# Substitutions in a minibinder against a Bacillota AAA+ ATPase domain-containing protein

The target was an AAA+ ATPase domain-containing protein from Bacillota.

Target sequence: MKRHLLICGERGVGKSTLIRRLLEHSTREVGGFVTKRLPVADENGFFSIYLYPASQKEDERHNEAANLVGTCDSRSSIRHPEVFDGLGAQLIKSAPSGGIILMDELGFLENDARAFQSAVLCALDGDTPVLAAVKPKDTPFLRAVRGHENAELVFIDEQNRDALLEKLLPHILRGNEA

Starting binder sequence: GPSILARYEHADGPEFREDLQRVYESAERAGGSPEEERLMALIQGVLVFDDDDYLPLITEEELERYANQ

Computed backbone of the complex, before any changes:
Amino acid sequence: MKRHLLICGERGVGKSTLIRRLLEHSTREVGGFVTKRLPVADENGFFSIYLYPASQKEDERHNEAANLVGTCDSRSSIRHPEVFDGLGAQLIKSAPSGGIILMDELGFLENDARAFQSAVLCALDGDTPVLAAVKPKDTPFLRAVRGHENAELVFIDEQNRDALLEKLLPHILRGNEA
Amino acid sequence: GPSILARYEHADGPEFREDLQRVYESAERAGGSPEEERLMALIQGVLVFDDDDYLPLITEEELERYANQ
């Protein structure tokens, strides 16, 4: 199996759950990032998406302008590619060389974040294993990620999601030996 | 026919984007209740961010209410 593992599939089929279960078996330090959308609007009616260090526990997470990557209300929407280019790229580049770089999730929000996209592709050129959730969206960036020579693309659906853990677990366990 | 949510999860084409746009416009015409404003905001996230991760926050009942108006 190639160095990097990319989990691709539609939302709601369990990409993040599979990734979490794989990481539960890893002894390597986790770098990189996750993005989360808040399920309820804030007091001003905005639904917001935040970027967090992958190493940060859920109860340590804070939602601030510095990690806000997108917001929308009934009539407006704003993306913040500068947060991906700054914080996002930094989290990828600062990942421990003996660790795993988590990227959950690569999608459209970072489409205008050129420094971040470069950091992602540089990480895929490198030796530190990447574990990523990748949307099936057809953009030049996501096409380059999914087609990267060092990356194994695995498609998850409702029928195979339980079997994929068993199939992919040897990849994680071999990484524990390094 | 099948719900917009089911179609959206299985189709990436312009048809279900048009369906979501119609639901948005129907909710806008119905007025500015908090429920309509919430639905419009979530559809904005799907359509403008191209981010289907907002879709599970929209209920089938909401979509059906406005799909036929």
């Amino acid at each position: 199996m190639k160095r990097h593992l990319l989990i691709c599939g539609e939302r709601g089929v369990g990409k993040s759950t599979l990734i979490r279960r794989l990481l539960e078996h890893s002894t390597r330090e986790v770098g990189g990032f996750v993005t989360k959308r808040l399920p309820v609007a804030d007091e001003n009616g905005f639904f917001s998406i935040y970027l967090y260090p992958a190493s940060q526990k859920e109860d340590e997470r804070h939602n601030e302008a510095a990690n806000l990557v997108g917001t929308c209300d009934s009539r407006s929407s704003i993306r913040h590619p500068e947060v991906f280019d700054g914080l996002g790229a930094q989290l990828i580049k600062s990942a421990p060389s003996g660790g795993i770089i988590l990227m959950d999730e690569l999608g459209f929000l970072e489409n205008d974040a050129r420094a971040f996209q470069s950091a992602v592709l540089c990480a895929l050129d490198g030796d530190t294993p990447v574990l990523a959730a990748v949307k099936p969206k057809d953009t030049p960036f996501l096409r380059a990620v999914r087609g990267h020579e060092n990356a194994e693309l695995v498609f998850i659906d409702e029928q195979n999601r339980d079997a994929l853990l068993e199939k992919l677990l040897p990849h994680i366990l071999r990484g524990n030996e390094a | 026919g099948p719900s917009i949510l089911a179609r959206y999860e299985h189709a990436d084409g312009p048809e279900f984007r048009e369906d979501l746009q119609r639901v948005y416009e129907s909710a806008e015409r119905a007025g500015g209740s908090p429920e309509e404003e919430r639905l419009m905001a979530l559809i904005q996230g799907v359509l403008v961010f191209d981010d289907d991760d907002y879709l599970p926050l929209i209920t089938e009942e909401e979509l059906e209410r406005y799909a036929n108006q």

All structures and outcomes described here were computed from models of the binding interface, and none was measured.

## Binder helix 2 and the target loop around S74

Mutant 1 combined G1S, M40K and Q44R and ranked far below the starting design, which remained the running best. G1 had made no stable contact. In helix 2, M40 and Q44 had both rested against target S74, and Q44 had hydrogen-bonded to the backbone of target R75. The mutant could not be placed reliably on the target, perhaps because it brought new positive charges near that arginine.

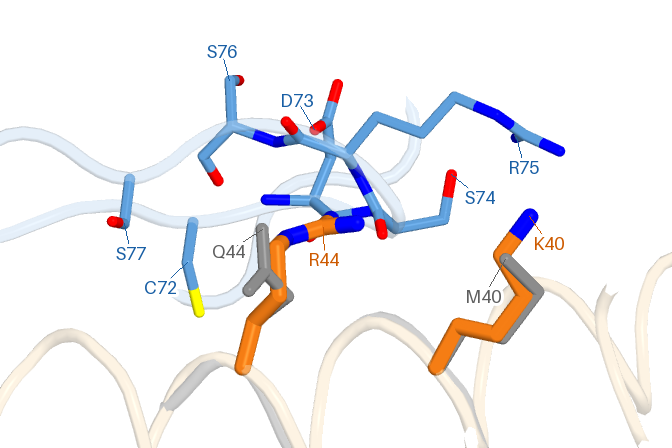
Q44R and M40K overlaid on the earlier pose near target S74 and R75, with old side chains gray, new ones orange and target residues blue. In every panel, a dashed line is a polar contact in that particular model; some don't hold up in repeat predictions, and the text doesn't count them.

In mutant 2, A27L, M40K and A41R sent computed binding sharply down. A27 in helix 1 had no lasting target partner, whereas A41 had fitted against target F47 and D73, next to the contact between M40 and target S74. No dependable binding mode emerged. Arginine may have been too large for the space alanine occupied, although M40K, shared with mutant 1, could also have been responsible.

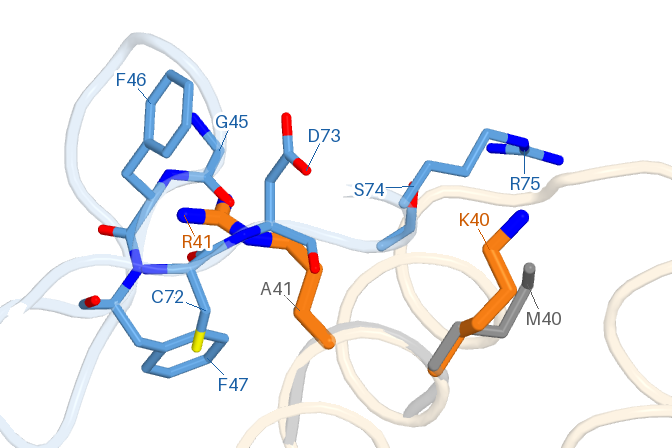
A41R and M40K superimposed on the earlier pose, with target F47, D73, S74 and R75.

## The binder loop at position 50 and the surrounding helices

Mutant 3, carrying D50Y and L57K, was predicted to be severely damaging. D50, in the loop between helices 2 and 3, had lain against target F108 and formed a salt bridge with target K137. L57 in helix 3 had made a nonpolar contact with target P39. Both substitutions made an acidic stretch less negative, but no reliable complex was available to show which mattered.

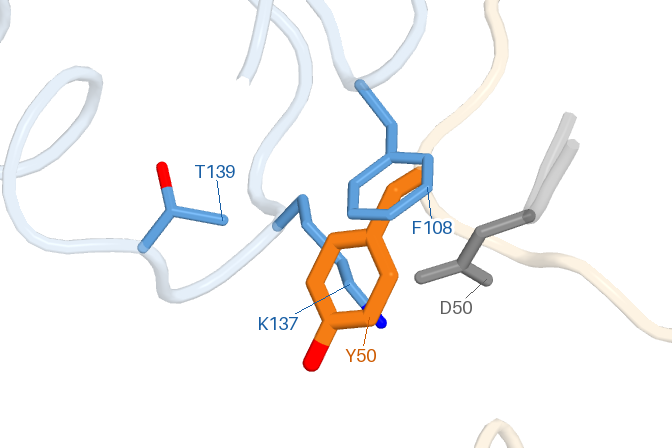
D50Y overlaid on the earlier pose beside target F108, K137 and T139.

E28H and D50S, in mutant 4, also ranked far lower. E28 in helix 1 had only grazed target R75, so the fuller contacts of D50 with target F108 and K137 made the loop the likelier source of the loss. Serine may have been too short to maintain them, though the mutant's placement was too uncertain to confirm this.

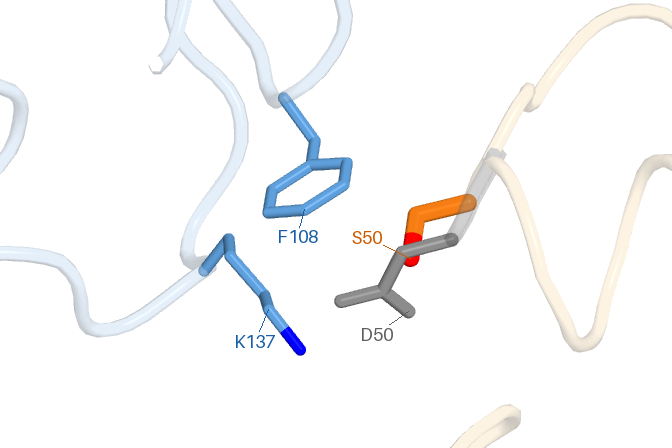
D50S set on the earlier pose, with target F108 and K137.

Mutant 5 paired E28R with R38A, and computed binding fell steeply. R38 in helix 2 had leaned on target F47, and alanine would offer that ring much less surface. E28R also reversed a charge near target R75. Either change might explain why no convincing complex was obtained.

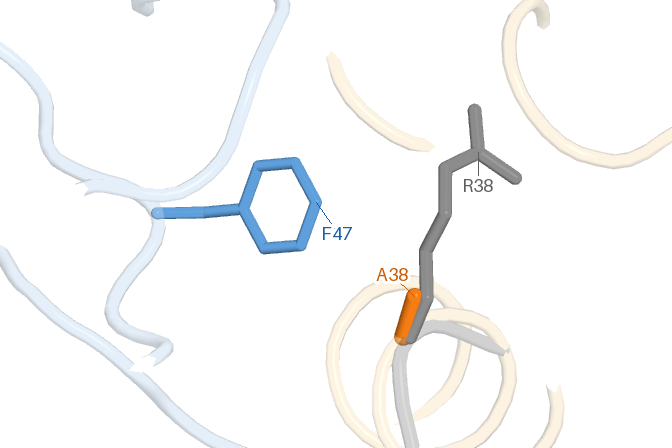
R38A superimposed on the earlier pose next to target F47.

With F49Q and D50F, mutant 6 ranked far below the running best. F49, at the end of helix 2, had nestled among target I49, L109 and the strand segments G70 to C72 and S77 to R79. A polar, flexible glutamine was probably a poor replacement for a ring in this partly hydrophobic pocket. However, the partner of target K137 at position 50 changed too, and the mutant had no well-defined position.

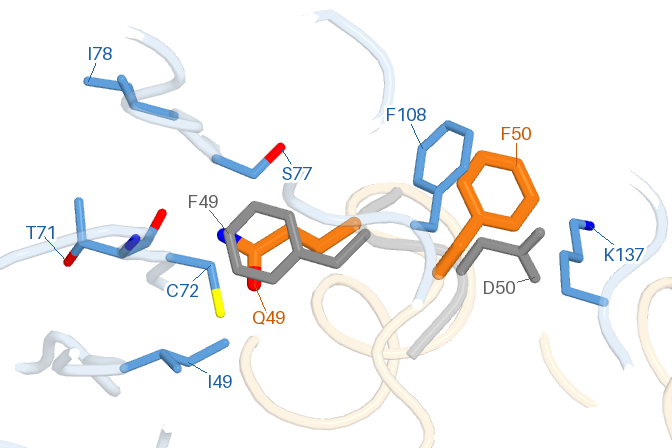
F49Q and D50F overlaid on the earlier pose among target I49, C72, S77, F108 and K137.

The single substitution D50Q, mutant 7, was predicted to be strongly damaging. A neutral amide could not retain the salt bridge to target K137, which may have mattered in the context of the starting sequence. With no trustworthy model of the complex, the contacts could not settle the cause.

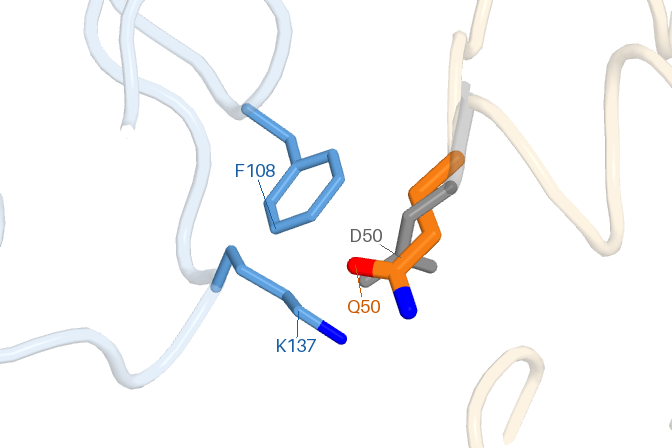
D50Q laid over the earlier pose, with target F108 and K137.

## Binder helices 2 and 3 along target R37, F47 and I49

Mutant 8 introduced E37D, L42M and F49M into helix 2, and computed binding went far down. E37 had hydrogen-bonded to target S74 and paired with target R75, L42 had touched target F47, and F49 had filled its pocket. The new contacts could not be assigned with confidence. Because the substitutions preserved charge or hydrophobicity, the loss suggested that reach and shape mattered at one or more of these sites.

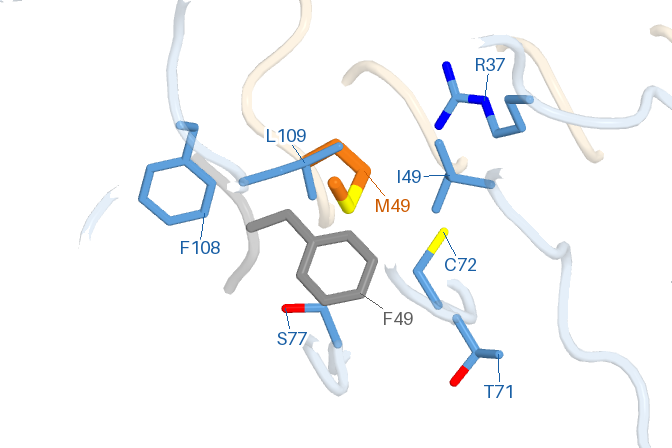
F49M with target I49, T71, C72, S77 and L109.

Mutant 9, with E37R, D53P and L57Y, ranked much lower. E37R put a positive charge where target R75 had found an acidic partner. D53P removed the carboxylate that had bridged to target R37 and K135, and proline may also have distorted helix 3. L57Y enlarged the side chain facing target P39. No reliable arrangement was found, and these effects could not be separated.

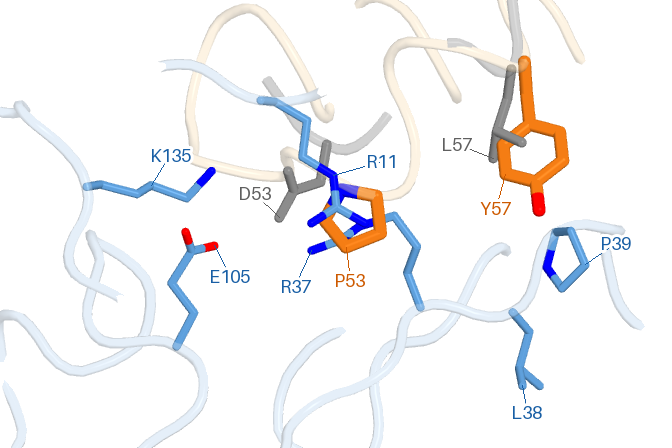
D53P and L57Y superimposed on the earlier pose near target R37, P39, E105 and K135.

Y54W alone, mutant 10, was predicted to be advantageous and replaced the starting design as the running best. Like the tyrosine, the tryptophan in helix 3 lay against target R37, F47 and I49, while binder Q44 gained a contact with target C72. The larger indole ring probably covered the same aromatic and aliphatic surface more fully.

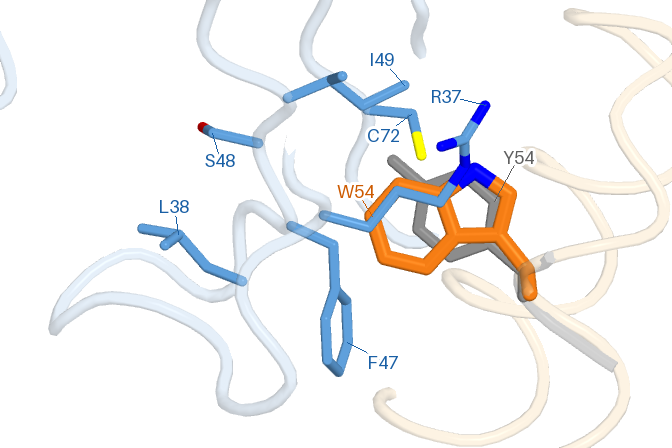
Y54W with target R37, F47, I49 and C72.

Mutant 11 added A41Y and D53E to that design, ranked far lower and was not retained. Tyrosine, like arginine before it, may have crowded the site where A41 had met target F47 and D73. D53E kept the charge that had paired with target R37 and K135 but lengthened the side chain. The complex was too uncertain to implicate either substitution.

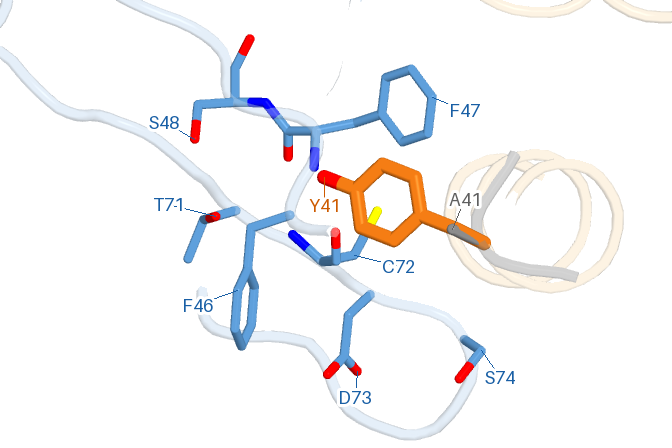
A41Y overlaid on the earlier pose beside target F47, C72 and D73.

## Binder helix 3 and nearby sites facing target R11, K135 and K137

In mutant 12, D52E and P56E raised computed binding, and both were carried forward with W54. D52 had formed a salt bridge with target K135 but sat near the like-charged target E10. The longer E52 kept the contact with target R11, paired with target K137 instead and no longer showed that unfavorable proximity. E56 brushed target R11 and G12, where proline had made no steady contact. Elsewhere, binder H10 gained a hydrogen bond to target E10, and F49 lost touch with target I78. Better placement of negative charge was a plausible explanation, although neither substitution was tested alone.

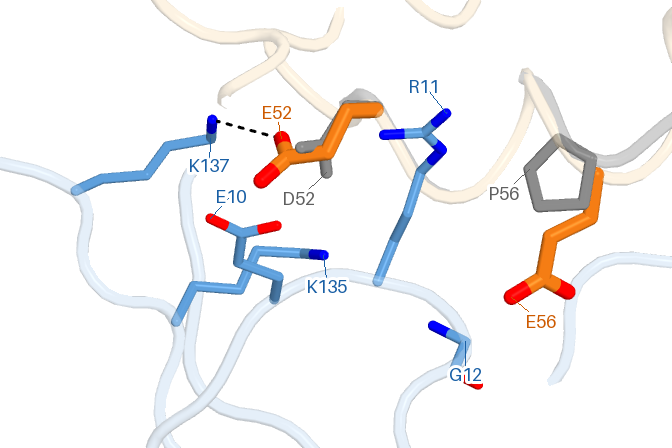
D52E and P56E with target E10, R11, G12, K135 and K137.

Mutant 13 combined H10F with the reversions E52D and E56P and ranked lower, leaving the running best unchanged. The phenylalanine at loop position 10 touched target E10 but could not hydrogen-bond to it as histidine had. D52 returned to target K135, P56 lost the light contact with target R11 and G12, and F49 regained target I78. The result was consistent with a benefit from the glutamates, though H10F may have contributed.

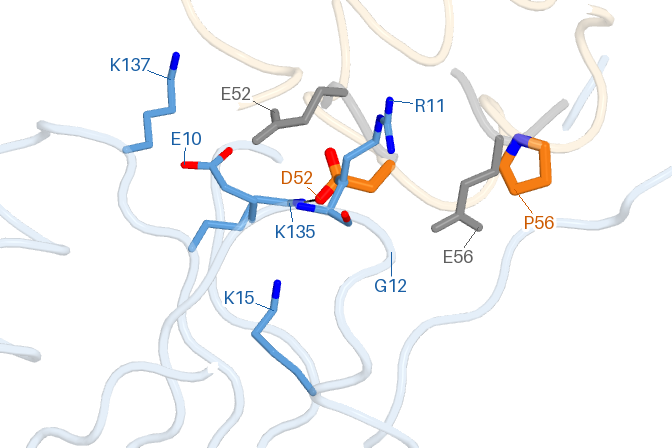
E52D and E56P near target E10, R11, G12, K135 and K137.

Mutant 14 brought together H10R, D50Q and L57D, ranked higher and became the running best. R10 gave up the hydrogen bond to target E10 and only skimmed target P136. Q50 stayed against target F108 and K137, with a backbone hydrogen bond to that lysine in place of the salt bridge. D57 exchanged leucine's contact with target P39 for a salt bridge to target R37, which D53 no longer engaged. Binder F49, D51 and W54 gained packing against target I78, K135 and C72, respectively.

D50Q had been strongly damaging in the prediction for mutant 7, so its effect evidently depended on the surrounding sequence. The acids added at positions 56 and 57 may have offset the lost charge, but no single substitution could be credited.

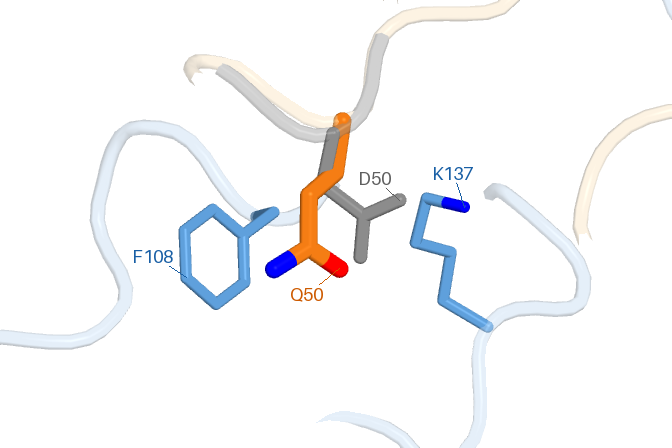
D50Q beside target F108 and K137.

F49W and D53L, in mutant 15, drove computed binding far down and were discarded. Tryptophan may have been too bulky for the pocket that held F49 between target I49, C72 and L109. Leucine would have relieved the proximity of D53 to the acidic target E105, but at the cost of the salt bridge to target K135. No credible complex was available to distinguish these explanations.

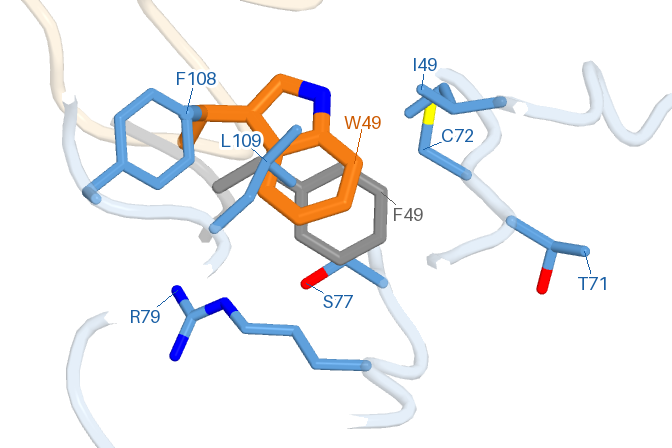
F49W among target I49, T71, C72, S77, R79 and L109.

## The complete interface

Mutant 14 was the overall best and ranked far above the starting design, with a confidently predicted interface. It carried H10R, D50Q, D52E, Y54W, P56E and L57D.

Final binder sequence: GPSILARYERADGPEFREDLQRVYESAERAGGSPEEERLMALIQGVLVFQDEDWLEDITEEELERYANQ

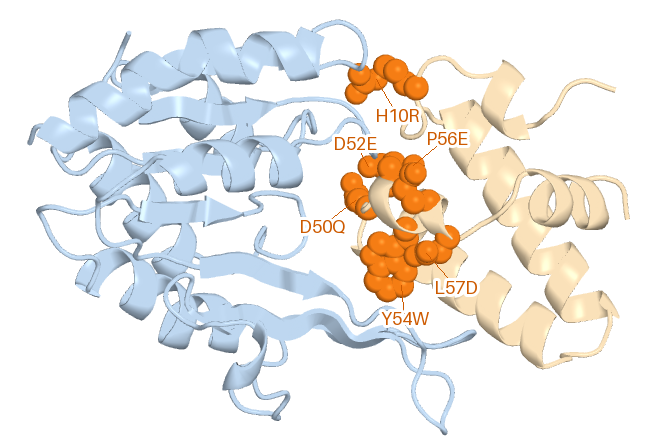
The whole final complex, with the target pale blue, the binder pale orange and side chains that differ from the start as orange spheres.

The predictions favored an aromatic core, with binder F49 in the pocket lined by target strands and W54 over target R37, F47, I49 and C72. Y54W was the only gain traced to a single substitution. Along helix 2, the favored design kept a small A41, with R38 and L42 also against target F47. Binder Y24, E37, M40 and Q44 gathered around target S74, and the acidic E37 paired with target R75.

Beside this core, the predictions favored acidic side chains facing the target's basic residues. Binder D51 and D53 paired with target K135, E52 with target K137, E56 with target R11 and D57 with target R37. Position 50 accommodated aspartate, or glutamine in the later sequence context.

The changes to avoid, according to the predictions, were glutamine, methionine or tryptophan at binder position 49, bulk at 41, positive charge at 37, 40 or 44, truncation of R38 and replacement of D53. Each was tested only alongside other substitutions, so these cautions remain inferences.